# A nanobody interface with the toxin HicA

The starting design is a 126-residue nanobody that sets its three CDR loops against helix, strand and loop residues of the toxin HicA from Nostocales. All structures and binding outcomes here are predictions from modelling, not measurements.

Target sequence: MSQPDPILAKILAGTSDTAIPFAQLWQLLNRLGFDEQIRGGNYIFTKKDIPEILNLQHKKGKAKAYQVKLVRAAILKYQIGIKNESSL

Starting design: QVQLVESGGGLVQAGDSLRLSCAASGRTSSIPYMAWFRQAPGKEREFVAAINWIRGRPYYADSVRGRFTISKDNAKNTVNLRMNSLKSEDTAIYYCAAIQTFDGPPFDSPSDYNYWGQGTQVTVSS

Computed backbone of the complex, before any changes:
Amino acid sequence: MSQPDPILAKILAGTSDTAIPFAQLWQLLNRLGFDEQIRGGNYIFTKKDIPEILNLQHKKGKAKAYQVKLVRAAILKYQIGIKNESSL
Amino acid sequence: QVQLVESGGGLVQAGDSLRLSCAASGRTSSIPYMAWFRQAPGKEREFVAAINWIRGRPYYADSVRGRFTISKDNAKNTVNLRMNSLKSEDTAIYYCAAIQTFDGPPFDSPSDYNYWGQGTQVTVSS
């Protein structure tokens, strides 16, 4: 990916957590290589070597803010889709 | 807008295999799922298989699991349905479908899909 993902950048900024469309969060997680499973209206996202399981309730419209926070936390903790040229 | 065109239908014998193709054109980069549905005479349109357009994860109706394989070809913007071990009860018009507006639904209902192909007939003689 030669350009920053605009959805990823918005989530990392942390200023719009109540305004993220569910479809954008779903799209981001798929582009970042998470594997999806659908159970009872919930989207379960997992990724190899990441012990956290991201359980996103499907809702019309916007993702819930806590779901956005959980996604951001996992992305930052494991540096998913983030190039860090000055450290590890 | 998305346009969907099915091909590959025909008349086959029970136990045979058949491959359906669905060519997608137009604004396809935002589609979350594509699917195959089928409709036998006098019955409602029923779910057959779906595929996550980004990651390629397939989903199947129980009646076809293990016999049918859905796949995608990103280079050709196509979704394929390989149907093995065909039975007379598989006789139907097969429809390709795509979701354009995604609200995170169960994707196995016809009402979840915004775009439909014209359909291709599959007839399995016993």

Numbering is sequential along each chain rather than by an antibody scheme. Binder Pro32, Tyr33, Ile54 and Phe102 gather around target Trp26, while binder Tyr33, Asn52 and Tyr59 hydrogen-bond to target Glu36. Binder Arg55 forms a salt bridge with target Asp35, and binder Phe107 rests on target Ile38. Each step modifies the incumbent, the best design so far.

## The CDR1 and CDR3 prolines

Step 1 combines P32V, P105G and N114D. Pro32 lies against target Trp26, the Pro105 backbone hydrogen-bonds to target Tyr43, and Asn114 has no lasting contact. These swaps improve predicted affinity and are carried forward. Val32 stays on Trp26, Gly105 only grazes target Tyr43 and His58, and Asp114 remains unengaged. Binder Asn52 now meets Trp26, and binder Ile54 reaches target Arg31. Removing rigid prolines may let the loops settle, although no swap is tested alone.

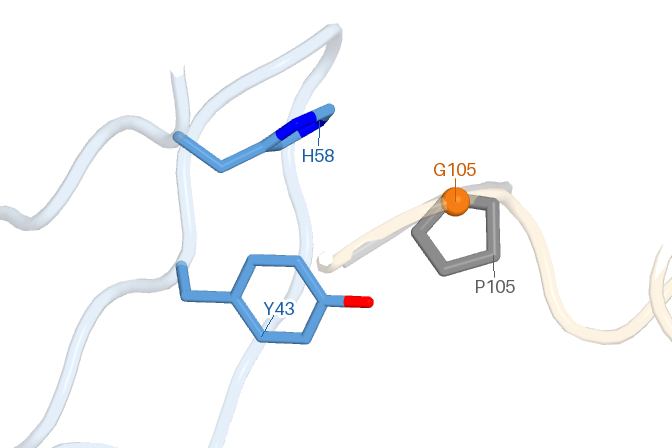
P105G beside target Tyr43 and His58, with the old side chain gray, the new one orange and target residues blue. Each close-up shows one of several predicted models, with close polar atoms joined by dashes; the discussion ignores those that don't recur across predictions.

## The edge at target Asp35

Step 2 pairs Y33F with R55S. Tyr33 touches target Trp26 and hydrogen-bonds to Glu36. Arg55 lies along target Asn30 and Gly33, bonds to the Gly33 and Phe34 backbone, and pairs with Asp35. The variant sharply reduces predicted binding relative to the incumbent. No reliable pose emerges, plausibly because both a hydrogen-bonding hydroxyl and a long cationic side chain are gone.

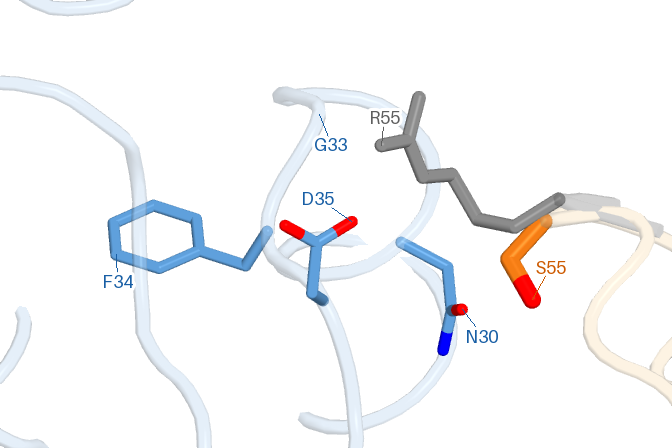
R55S, overlaid on the earlier design's pose, with target Asn30, Gly33, Phe34 and Asp35.

Step 3 makes R55K at that salt bridge and Y59F at a tyrosine that touches and hydrogen-bonds to target Glu36. With these swaps, modelled binding falls steeply. The binder's placement becomes uncertain. Lysine keeps the charge and phenylalanine the ring, which suggests that the hydrogen bonding of the guanidinium, the hydroxyl or both matters.

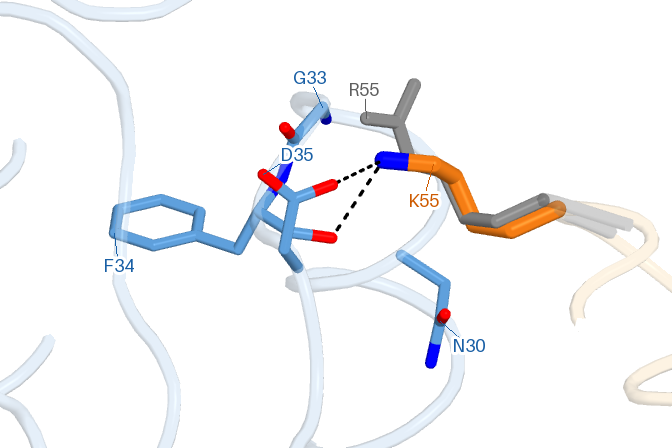
R55K with target Asn30, Gly33, Phe34 and Asp35.

Step 4 replaces the same arginine through R55Y and adds D103S, where the backbone hydrogen-bonds to target His58. The pair greatly weakens predicted affinity. The model finds no dependable arrangement. Tyrosine cannot form the salt bridge to target Asp35, a likely cost, though Ser103 may contribute.

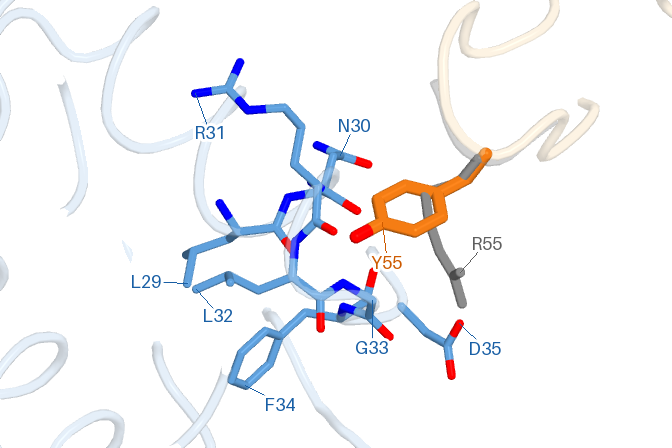
R55Y, overlaid on the earlier design's pose, with target Leu29 through Asp35.

## The base of CDR3

Step 5 introduces I99F alone, at a residue with no persistent target contact. Its predicted effect is to improve binding, and the variant becomes the incumbent. Phe99 also stays off the target, but contacts shift elsewhere. The binder's Ser30 backbone bonds to target Gln27, Tyr33 leans on target Glu36, and Phe102 meets target His58. Backbone bonds from Asp103 to target His58 and from Gly104 to target Tyr43 disappear. The ring probably acts indirectly, by adjusting how the loops sit.

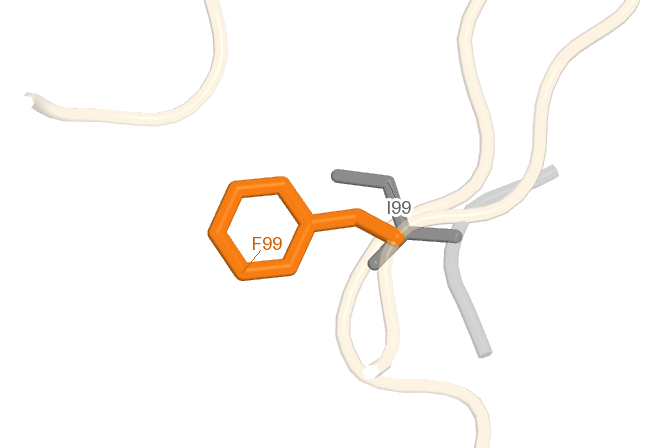
I99F, with no target residue near enough to draw.

## The target's strands and adjoining helix

Step 6 combines R57Y, Y59H and D103Y. Arg57 bonds to the backbone of target Glu36, Tyr59 also bonds to that residue, and Asp103 brushes target His58 and Lys60. When these swaps are made, computed binding drops far below the incumbent's. No pose is trustworthy. The shorter histidine and the loss of arginine may leave Glu36 poorly partnered.

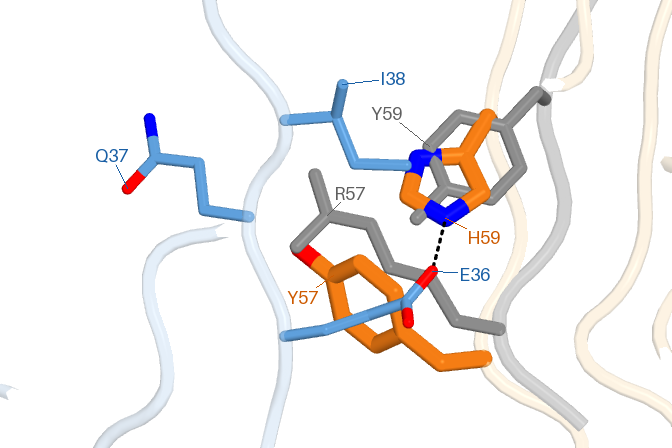
Y59H and R57Y with target Glu36, Gln37 and Ile38.

Step 7 makes F102I and F107D. Phe102 nestles among target Phe22, Ala23, Trp26, Tyr43 and His58, with a backbone bond to Gly61, while Phe107 covers target Ile38. The swaps severely weaken predicted affinity. The complex is poorly defined. Isoleucine may underfill the aromatic pocket, and aspartate would put a charge against a nonpolar side chain.

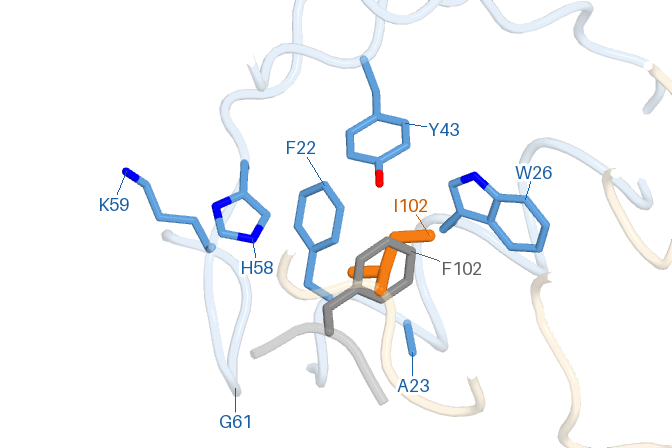
F102I with target Phe22, Ala23, Trp26, Tyr43 and His58.

Step 8 pairs Y33D with R55N. Tyr33 now touches and hydrogen-bonds to target Trp26 and Glu36, and Arg55 still pairs with target Asp35. The expected effect on binding is a large reduction. No convincing pose results. Aspartate could repel Glu36, and asparagine lacks arginine's reach and charge.

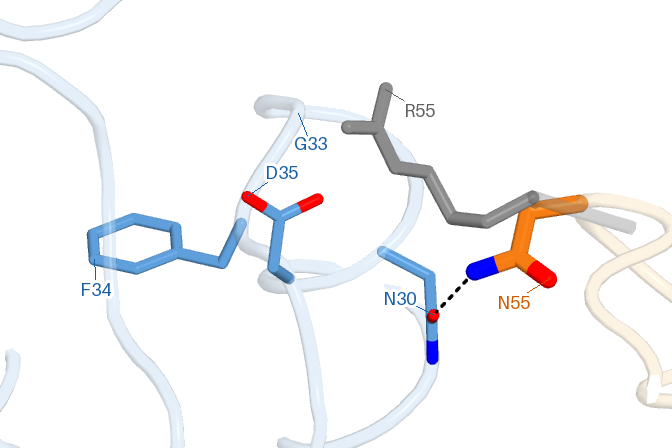
R55N with target Asn30, Gly33, Phe34 and Asp35.

Step 9 changes that tyrosine through Y33I, alongside N52L and I54N. Asn52 touches target Trp26 and bonds to Asn30 and Glu36, while Ile54 spans target Trp26, Gln27, Asn30 and Arg31. With all three swaps, predicted binding goes down sharply. The binder cannot be placed with confidence. Nonpolar groups replace hydrogen-bond partners and a polar group replaces a packing residue, which probably mismatches the surface.

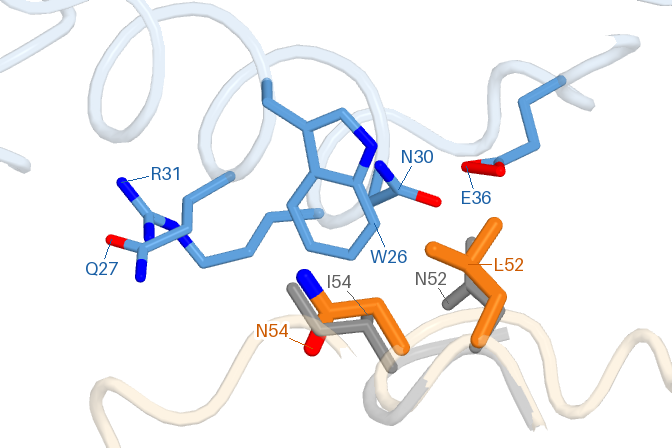
I54N and N52L, overlaid on the earlier design's pose, with target Trp26, Gln27, Asn30, Arg31 and Glu36.

Step 10 makes I54Q at the same helix contact and G104S, where the backbone bonds to target His58. Together they greatly weaken modelled affinity. Gln54 keeps target Trp26 and Asn30 but loses Gln27 and Arg31, and Ser104 only skims His58. Binder Ser30 loses its bond to Gln27, although binder Tyr59 gains contact with target Ile38. Poorer coverage of the helix or the loss of glycine's flexibility could be responsible.

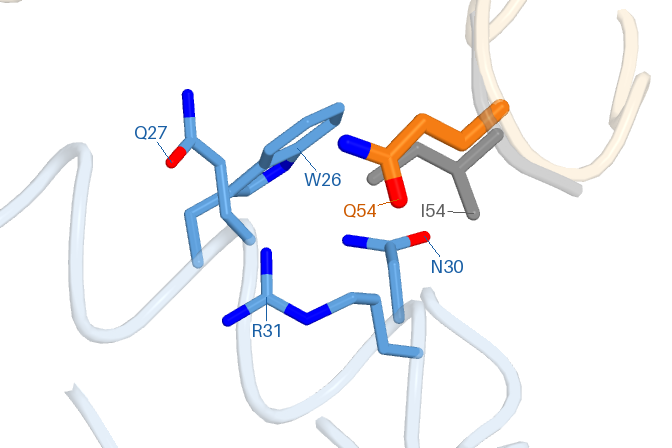
I54Q with target Trp26, Gln27, Asn30 and Arg31.

Step 11 combines Y59F, at the hydrogen bond to target Glu36, with F102P, in the pocket around target Phe22 and Trp26. Relative to the incumbent, the variant is predicted to bind far more weakly. Its pose is unresolved. Proline likely leaves the pocket largely empty and constrains the loop, while Phe59 offers Glu36 no hydroxyl.

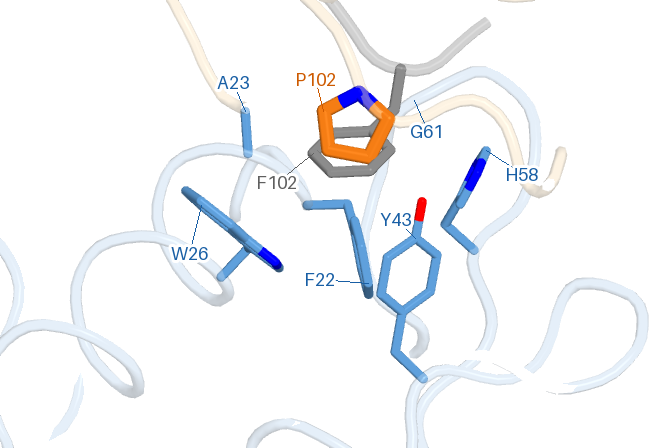
F102P with target Phe22, Ala23, Trp26, Tyr43, His58 and Gly61.

Step 12 applies Y59R and F107L to residues that contact target Glu36 and Ile38, respectively. With these in place, computed binding falls a long way. Leu107 still rests on Ile38, but Arg59 merely grazes it and makes no bond to Glu36. Binder Arg57 trades its bond to the Glu36 backbone for a salt bridge with target Asp35. Extra positive charge apparently cannot stand in for well-placed hydrogen bonds, though the smaller leucine may also cost something.

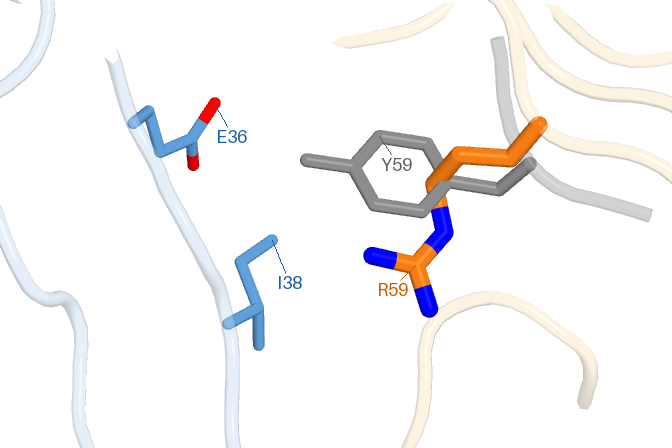
Y59R with target Glu36 and Ile38.

Step 13 combines Y33W, I54T and R57N. Tyr33 links target Trp26 and Glu36, Ile54 covers the target helix, and Arg57 holds the Glu36 backbone. The set strongly weakens predicted affinity. No dependable complex is found. Tryptophan may crowd its site, while threonine and asparagine may fall short of theirs.

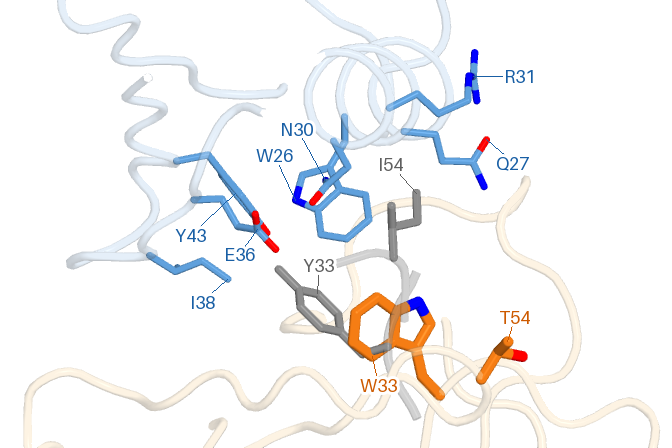
Y33W and I54T with target Trp26, Gln27, Asn30, Arg31, Glu36, Ile38 and Tyr43.

## The helix face and its rim

Step 14 makes Q100R and S109G. Gln100 lightly touches target Ala23, and Ser109 has no stable contact. The variant improves predicted binding and takes over as the incumbent. Arg100 remains marginal and Gly109 unengaged, but binder Tyr33 and Tyr59 gain packing against target Ile38. An indirect adjustment of the loops is plausible, and neither swap can be credited alone.

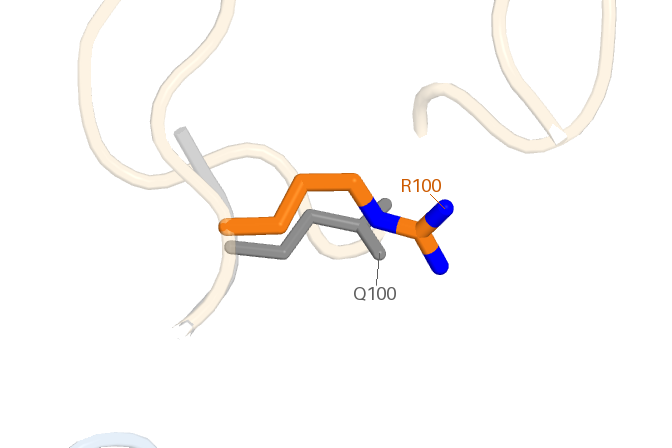
Q100R, with no target residue close enough to show.

Step 15 pairs I54L with F102Y. Ile54 lies on target Trp26, Gln27 and Asn30, and Phe102 fills the aromatic pocket. If both swaps are made, modelled binding goes down steeply. The pose becomes unreliable despite the similar chemistry, suggesting that at least one site is sensitive to shape, whether altered branching or an added hydroxyl.

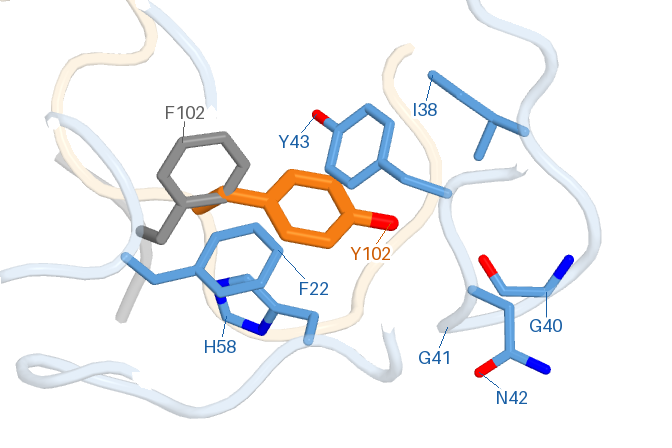
F102Y with target Phe22, Ile38, Tyr43 and His58 among the residues drawn.

Step 16 introduces S29F and D112G. Ser29 brushes target Gln27, and Asp112 has no regular contact. These swaps improve predicted affinity and are kept. Phe29 still only brushes Gln27 and Gly112 stays clear, so the contacts do not explain the gain.

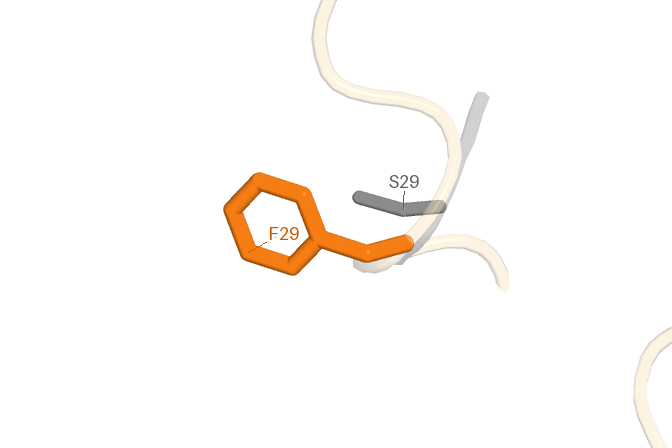
S29F, with no target residue within drawing range.

Step 17 combines V32P and F107L, at residues resting on target Trp26 and Ile38, respectively. The predicted effect is a large reduction in binding, so the incumbent stands. Both contacts persist. Binder Tyr33 gains target Tyr43 and the Phe102 backbone bonds to target His58, but binder Ser30 loses its bond to target Gln27. Proline may restrict CDR1, consistent with step 1, or leucine may cover Ile38 less well, consistent with step 12.

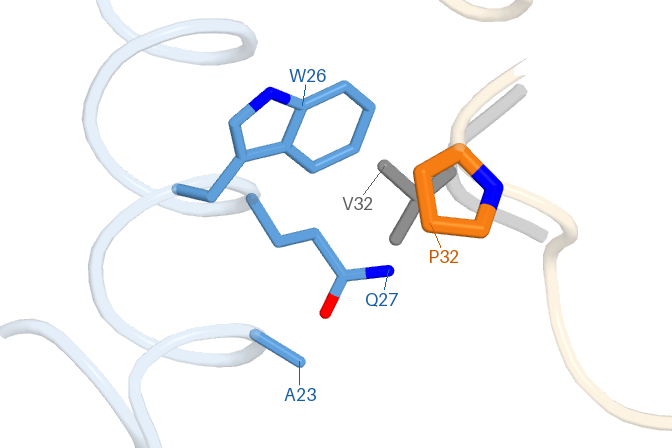
V32P with target Ala23, Trp26 and Gln27.

## The interface as a whole

The best design is that of step 16, carrying S29F, P32V, I99F, Q100R, P105G, S109G, D112G and N114D. It is predicted to bind far better than the start, with a confidently modelled interface.

Final design: QVQLVESGGGLVQAGDSLRLSCAASGRTFSIVYMAWFRQAPGKEREFVAAINWIRGRPYYADSVRGRFTISKDNAKNTVNLRMNSLKSEDTAIYYCAAFRTFDGGPFDGPSGYDYWGQGTQVTVSS

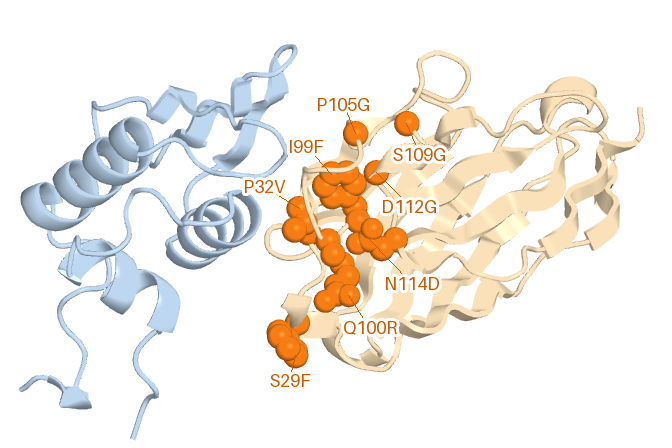
The final complex, with the target pale blue, the binder pale orange and side chains that differ from the start as orange spheres.

The predictions favor a binder that surrounds target Trp26 with close-fitting side chains: Val32, Tyr33, Ile54 and Phe102, the last also filling the pocket at target Phe22, Tyr43 and His58. Target Glu36 is served by hydrogen-bond donors at binder Tyr33, Asn52, Arg57 and Tyr59. Binder Arg55 suits target Asp35 and the neighbouring backbone, and binder Phe107 gives target Ile38 a broad nonpolar cover.

The predictions disfavor variants that strip these donors, put acids at binder positions 33 or 107, or reshape the packing residues even conservatively. Those swaps all came in combinations, so their individual costs remain uncertain. The favored course is to preserve this core and vary the CDR1 and CDR3 positions around it, most of which touch the target lightly or not at all.